# Reading a minibinder's interface with a DUF952 protein

The starting design is a 66-residue minibinder that rests its first and third helices against a bacterial DUF952 domain-containing protein.

Target sequence: MIYHITTETEWLKAEEKGAYTTPTLESEGFIHCSTREQVPQVANAFYLDIPELVLLCIDEAILTSEIKWEPPAHPNGDTTSRPTDEALFPHVYGPINVDAVVTMVPLHYDAEGHYKLSDETP

Starting binder: SRARRAAERLLDLIIRNLLGGREISPEARRRHRDRLMELLAEMDPIAAYYQAYAEMAREYPEYARQ

A model of the two together, with the target as the first chain:
């Protein structure tokens, strides 16, 4: 299973269209996704102070677009907190078909102002 | 505001990754932050980061190839 961080608003648009897209498809050629273990570092590097985050839980077997496992293009910001510099990230080279999203779970701040995975995250 | 803080965090990340943490003028910092606030109103934060990074790389071309 791979994961993608987005907002409730963007997910509602995707449900209406049948596919999730983001501008990185045009600018980078792919959508940035994460493993379960990579989610907190991405959320805390790029998504602090962004309201109403949801985590899309994506079944790779249902996903129609190609996944490439590649190093990150840019560091996630906090090099002292990175679990590994050699980690590969799943990049989705095309839209995410909405039926590949088998569940979505909220992301919430802890009391220290850091995102953590909810207990509902598969 | 939350939007301003989010833009400042992304700007700090771009300055670290593009400029190696070099200081820019307060006027340039405010201009780039305001641009990031516009982008964050229209797109996902990762998309906003990459677009602002590309725009700033054109302004500071000596750092665009790392």
């Amino acid at each position: 299973m791979i994961y993608h961080i987005t907002t409730e608003t963007e997910w509602l648009k995707a449900e209406e269209k049948g596919a999730y897209t983001t501008p990185t498809l045009e600018s980078e050629g792919f959508i940035h996704c994460s493993t379960r273990e990579q989610v907190p570092q991405v959320a805390n590097a790029f998504y602090l102070d962004i309201p109403e985050l949801v985590l899309l839980c994506i079944d790779e077997a249902i996903l129609t677009s190609e996944i490439k496992w590649e190093p990150p293009a840019h560091p996630n910001g906090d090099t002292t907190s990175r679990p590994t510099d050699e980690a590969l990230f799943p990049h989705v080279y095309g839209p995410i078909n909405v039926d590949a999203v088998v569940t979505m779970v909220p992301l919430h701040y802890d009391a220290e102002g850091h995102y953590k995975l909810s207990d509902e995250t598969p | 505001s939350r939007a301003r803080r989010a833009a400042e965090r992304l700007l700090d990340l771009i300055i670290r990754n593009l400029l190696g943490g070099r200081e820019i003028s307060p006027e340039a910092r405010r201009r780039h932050r305001d641009r990031l606030m516009e982008l964050l109103a229209e797109m996902d934060p990762i998309a906003a980061y990459y677009q602002a990074y590309a725009e700033m790389a054109r302004e500071y071309p000596e750092y665009a190839r790392q």

Helix 1 pairs arginines with target D49 and lays leucines against target F46. Helix 3 meets a ring-rich surface that includes target H32, F46, Y47 and H74. All structures and binding effects here are computed, not measured.

Each variant is made from the parent sequence, the best design so far. Residues belong to the binder unless marked as the target's.

## 1. A47→R and Y50→W

Problem: A47 touches target P23; Y50 touches target E28, H32, A73 and H74. Describe how this variant binds compared with the parent sequence.

Solution: It is predicted to bind far more weakly, with no reliable pose. The larger side chains may crowd the interface, though neither can be singled out.

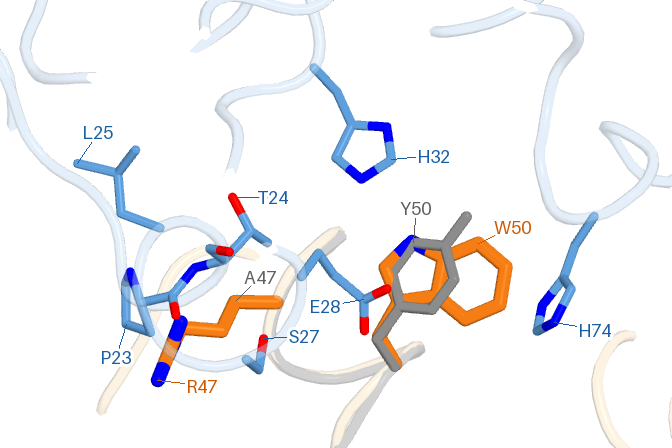
A47→R and Y50→W overlaid on the parent's pose, with old side chains gray, new ones orange, and target residues including P23, E28 and H74 blue. The close-ups each come from a single predicted structure, whose polar contacts are dashed; the text goes by what most predictions agree on, which may be fewer bonds.

## 2. Y49→F

Problem: Y49 lies against target F46 and H74, hydrogen-bonding to the latter. True or false: this variant would outperform the parent sequence.

Solution: False; predicted binding is far worse, and placement becomes uncertain. Only a hydroxyl is removed, suggesting that the ring's polar tip matters.

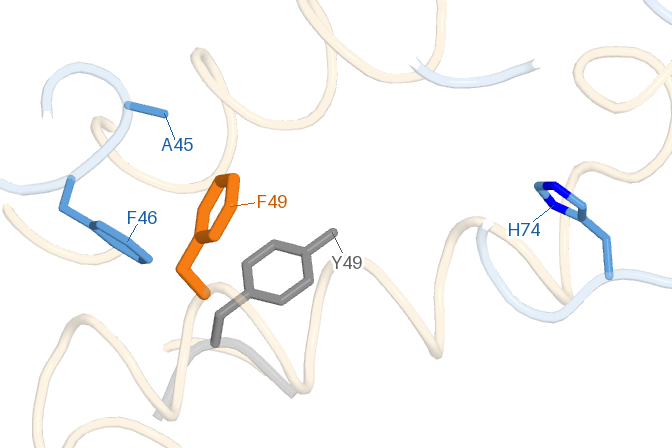
Y49→F beside target A45, F46 and H74.

## 3. Y49→S and Y53→L

Problem: Both tyrosines touch target H74, and Y49 also meets target F46. Indicate the direction of any change in binding.

Solution: Downward: predicted binding deteriorates. No dependable pose emerges, but losing two aromatic rings plausibly costs packing.

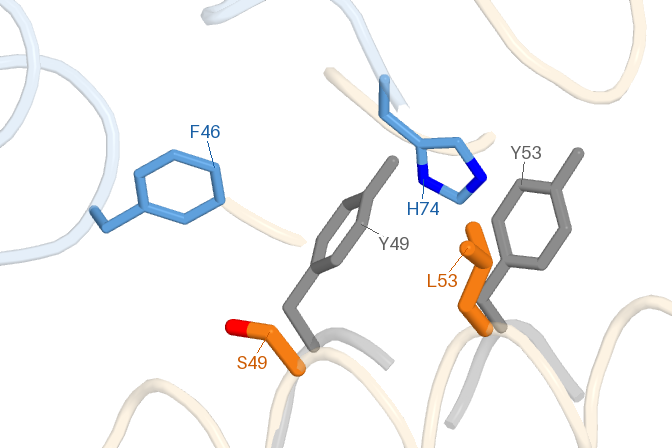
Y49→S and Y53→L overlaid on the parent's pose near target F46 and H74.

## 4. A47→G

Problem: A47 rests on target P23. How does binding shift, if at all?

Solution: It shifts upward in the prediction, and this becomes the parent sequence. G47 only grazes target T24 and E28, while P45 gains contact with target F46. Target H74 loses its Y49 hydrogen bond and Y50 packing, and R2 leaves target D49. Removing the methyl may let helix 3 settle differently, but the contacts do not clearly explain the gain.

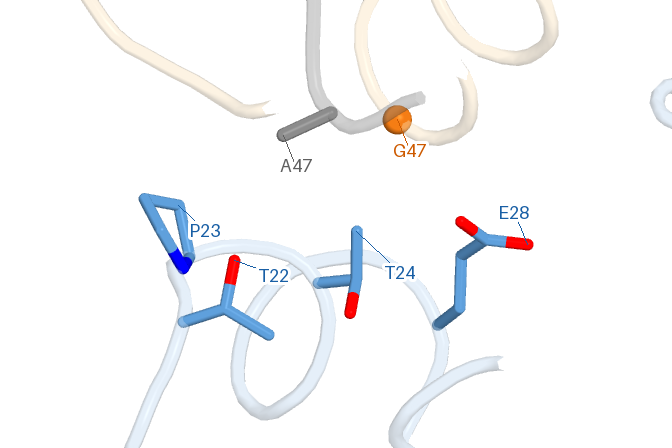
A47→G beside target P23, T24 and E28.

## 5. E42→R, D44→T and Y50→H

Problem: E42 grazes target P23, loop residue D44 hydrogen-bonds to target T22, and Y50 touches target H32 and A73. Claim: variant and parent bind about equally. True or false?

Solution: False; predicted binding improves, and all three mutations carry forward. R42 and T44 make only glancing contacts. H50 sits against target H32 and H74 and hydrogen-bonds to target H74 and N76. N17 gains packing with target P75, while N17 and Y49 bond to the target backbone at G77 and P75, respectively. This polar network may explain the gain, though no mutation is isolated.

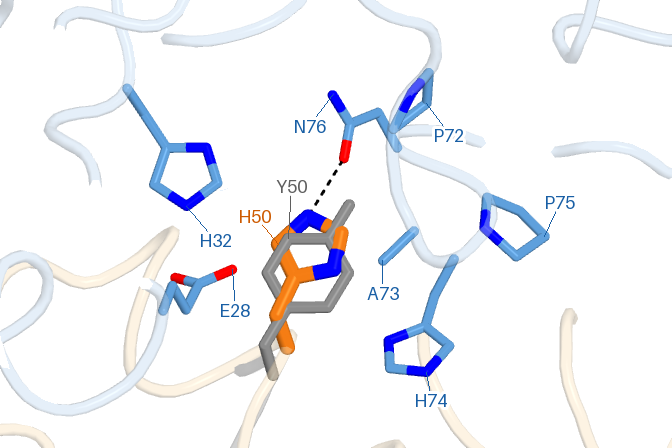
Y50→H among target H32, H74 and N76.

## 6. R5→H, R9→V and N17→A

Problem: Both arginines form salt bridges with target D49; N17 hydrogen-bonds to target G77 and T79. Is binding left better or worse?

Solution: Far worse, by prediction, with no trustworthy pose. Helix 1 probably loses polar anchors at both ends.

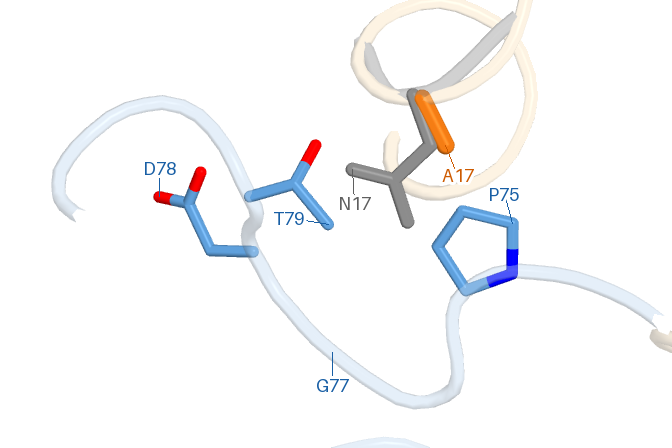
N17→A overlaid on the parent's pose near target P75, G77 and T79.

## 7. A54→S and R65→S

Problem: A54 in helix 3 brushes target H74; R65 in the tail has no lasting target contact. Describe how this variant compares with the parent sequence.

Solution: It is predicted to bind more tightly, and both mutations are kept. S54 hydrogen-bonds to target H74 as H50 loses its own bond there; S65 still lacks a steady partner. The small hydroxyl may suit that histidine better, although R65→S could also contribute.

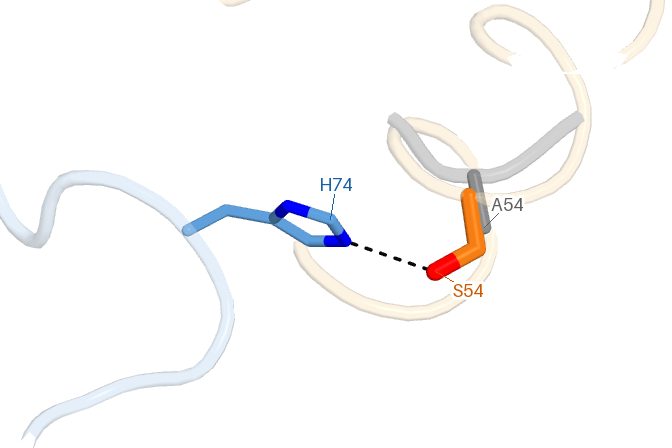
A54→S beside target H74.

## 8. L13→F, I46→R and Y49→E

Problem: All three residues touch target F46, with I46 also meeting target H32 and Y47. True or false: this variant would outperform the parent sequence.

Solution: False; it is expected to underperform badly and cannot be placed reliably. Burying new charges against aromatic rings is a plausible cost, as is extra bulk at position 13.

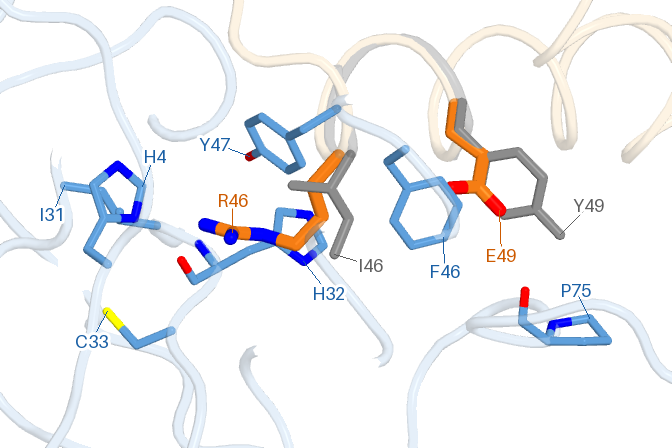
I46→R and Y49→E overlaid on the parent's pose near target H32, F46 and Y47.

## 9. R5→Y and Y53→S

Problem: R5 pairs with target D49; Y53 lies against target H74 and P75. Indicate the direction of any change in binding.

Solution: Sharply downward in the prediction, leaving the pose unresolved. Losing both a charge pair and ring packing probably loosens both contacting helices.

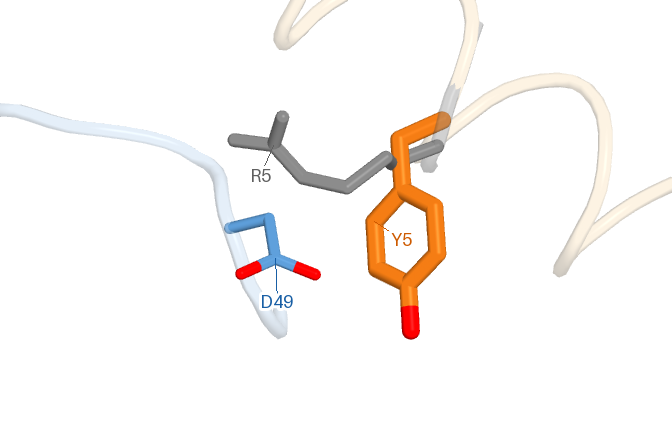
R5→Y beside target D49.

## 10. N17→R and A52→M

Problem: N17 touches target P75 and bonds to target G77 and T79; A52 has no consistent target contact. How does binding shift, if at all?

Solution: Predicted binding shifts far downward, without a dependable pose. Arginine may be too long for asparagine's close backbone bonds, though methionine could also disturb helix 3.

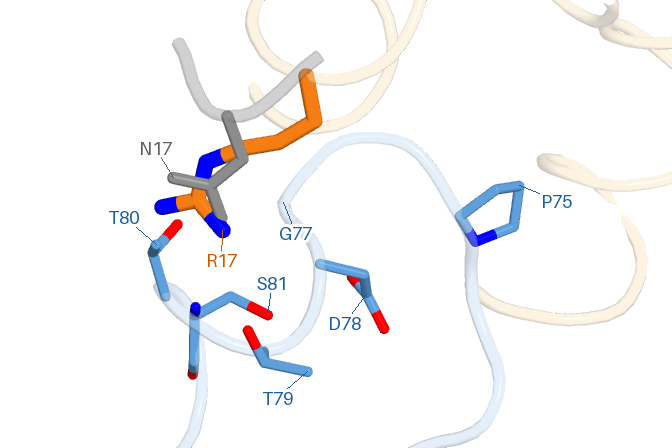
N17→R near target P75, G77, D78 and T79.

## 11. I46→V

Problem: I46 nestles among target H32, F46 and Y47. Claim: variant and parent bind about equally. True or false?

Solution: False; predicted binding is far worse. V46 still touches target H32 and F46 but no longer reaches target Y47. Isoleucine's extra carbon appears necessary to fill this aromatic pocket.

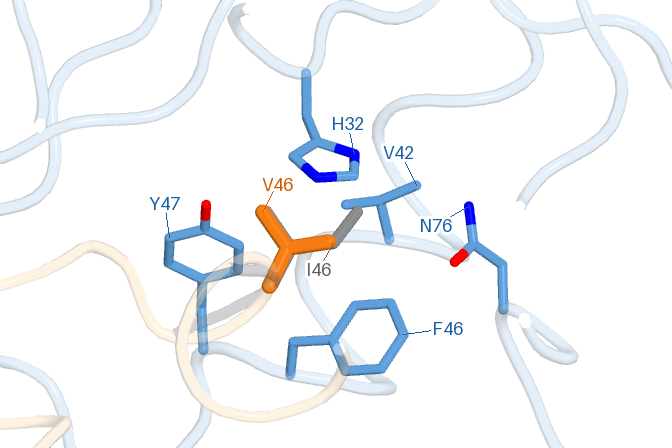
I46→V among target H32, F46 and Y47.

## 12. R5→Y

Problem: R5 forms a salt bridge with target D49. Does this mutation alone leave binding better or worse?

Solution: Worse, as modelled. Uncharged Y5 only skims target D49, so the lost bridge is the likely cause. The steeper fall in variant 9 suggests that Y53→S carries its own cost.

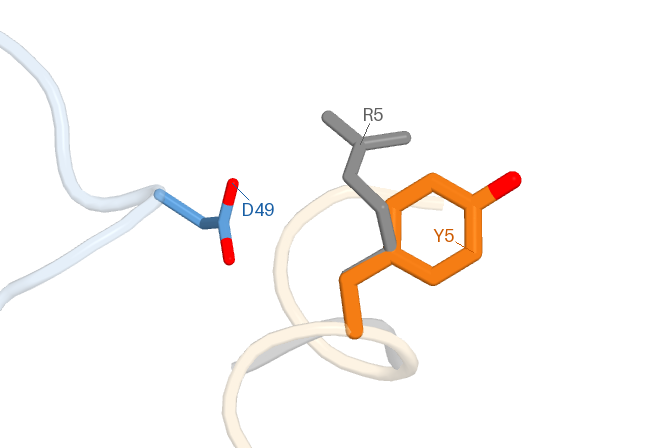
R5→Y next to target D49.

## 13. R2→Y, P45→L and Y49→L

Problem: R2 touches target P51, and P45 meets target F46, Y47 and I50. Y49 touches target F46 and bonds to the backbone of target P75. Describe how this variant compares with the parent sequence.

Solution: It is predicted to bind far more weakly, with uncertain placement. Leucine offers neither proline's compact ring nor tyrosine's hydroxyl, which may matter, but individual effects cannot be separated.

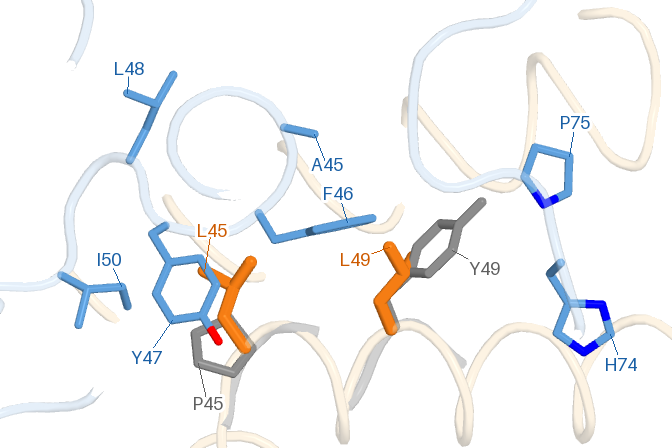
P45→L and Y49→L overlaid on the parent's pose near target F46, Y47 and P75.

## 14. L10→I and Y49→F

Problem: Both residues touch target F46, and Y49 hydrogen-bonds to target P75. True or false: this variant would outperform the parent sequence.

Solution: False; computed binding is far worse, and no reliable pose emerges. As in variant 2, the missing hydroxyl is suspect, though altered branching at position 10 may contribute.

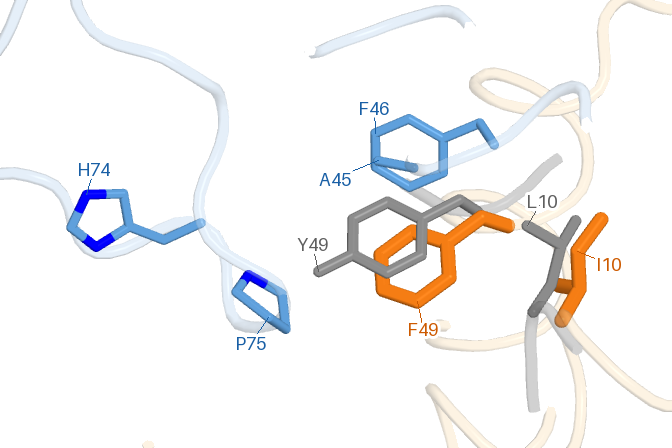
L10→I and Y49→F near target F46, H74 and P75.

## 15. M43→N and H50→T

Problem: Loop residue M43 touches target P23; H50 meets target H32 and H74 and bonds to target N76. Indicate the direction of any change in binding.

Solution: Downward: predicted binding deteriorates. N43 retains target P23, while T50 touches target E28 and H74 but loses target H32 and N76. L13 and R16 leave target D78, breaking R16's salt bridge. These losses apparently outweigh new packing by R9 on target D49 and L13 on target A45.

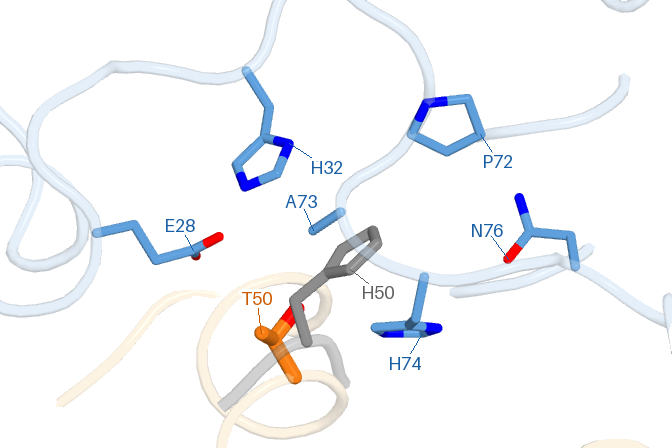
H50→T among target E28, H32, H74 and N76.

## 16. L13→F, M43→H and T44→F

Problem: L13 touches target F46 and D78, M43 meets target P23, and T44 lightly brushes target residues including Y20 and Y47. Is binding left better or worse?

Solution: Far worse in the prediction, with no trustworthy pose. The added rings may not fit. L13→F also appears in variant 8 but is never tested alone.

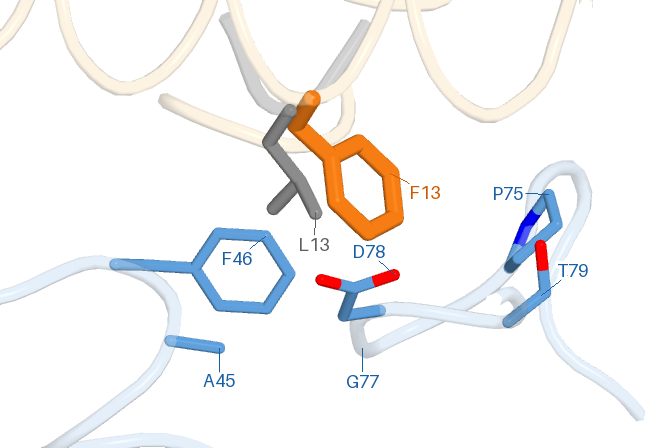
L13→F overlaid on the parent's pose near target F46 and D78.

## What this target wants

The best design is variant 7, predicted to bind far better than the start. It carries E42→R, D44→T, A47→G, Y50→H, A54→S and R65→S.

Final binder: SRARRAAERLLDLIIRNLLGGREISPEARRRHRDRLMELLARMTPIGAYHQAYSEMAREYPEYASQ

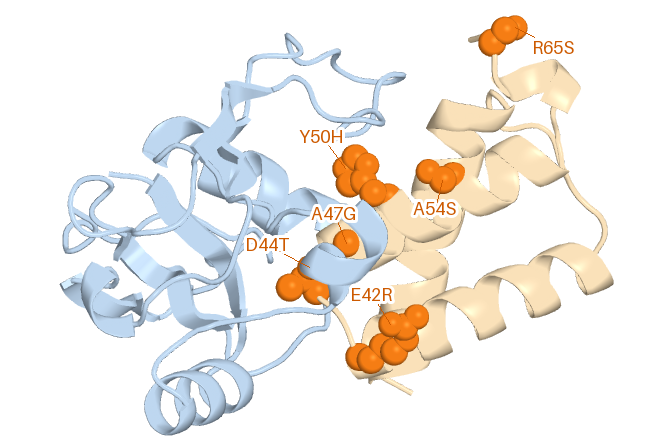
The final complex, with the target pale blue, the binder pale orange and side chains that differ from the start as orange spheres.

The predictions favor snug nonpolar packing around target F46 from L10, L13, P45, I46 and Y49. The evidence is clearest for isoleucine at 46 and tyrosine at 49, with glycine preferred at neighboring position 47.

Along the target's H74–T79 loop, they favor a ring at 53 and hydrogen-bonding side chains such as N17, H50 and S54, though these are only tested in combinations. Arginines complement the target's acids: R5 and R9 pair with target D49, and R16 with target D78.

The predictions argue against shortening I46, removing Y49's hydroxyl or giving up R5's charge and, less directly, against adding bulk or charge to the closely packed center.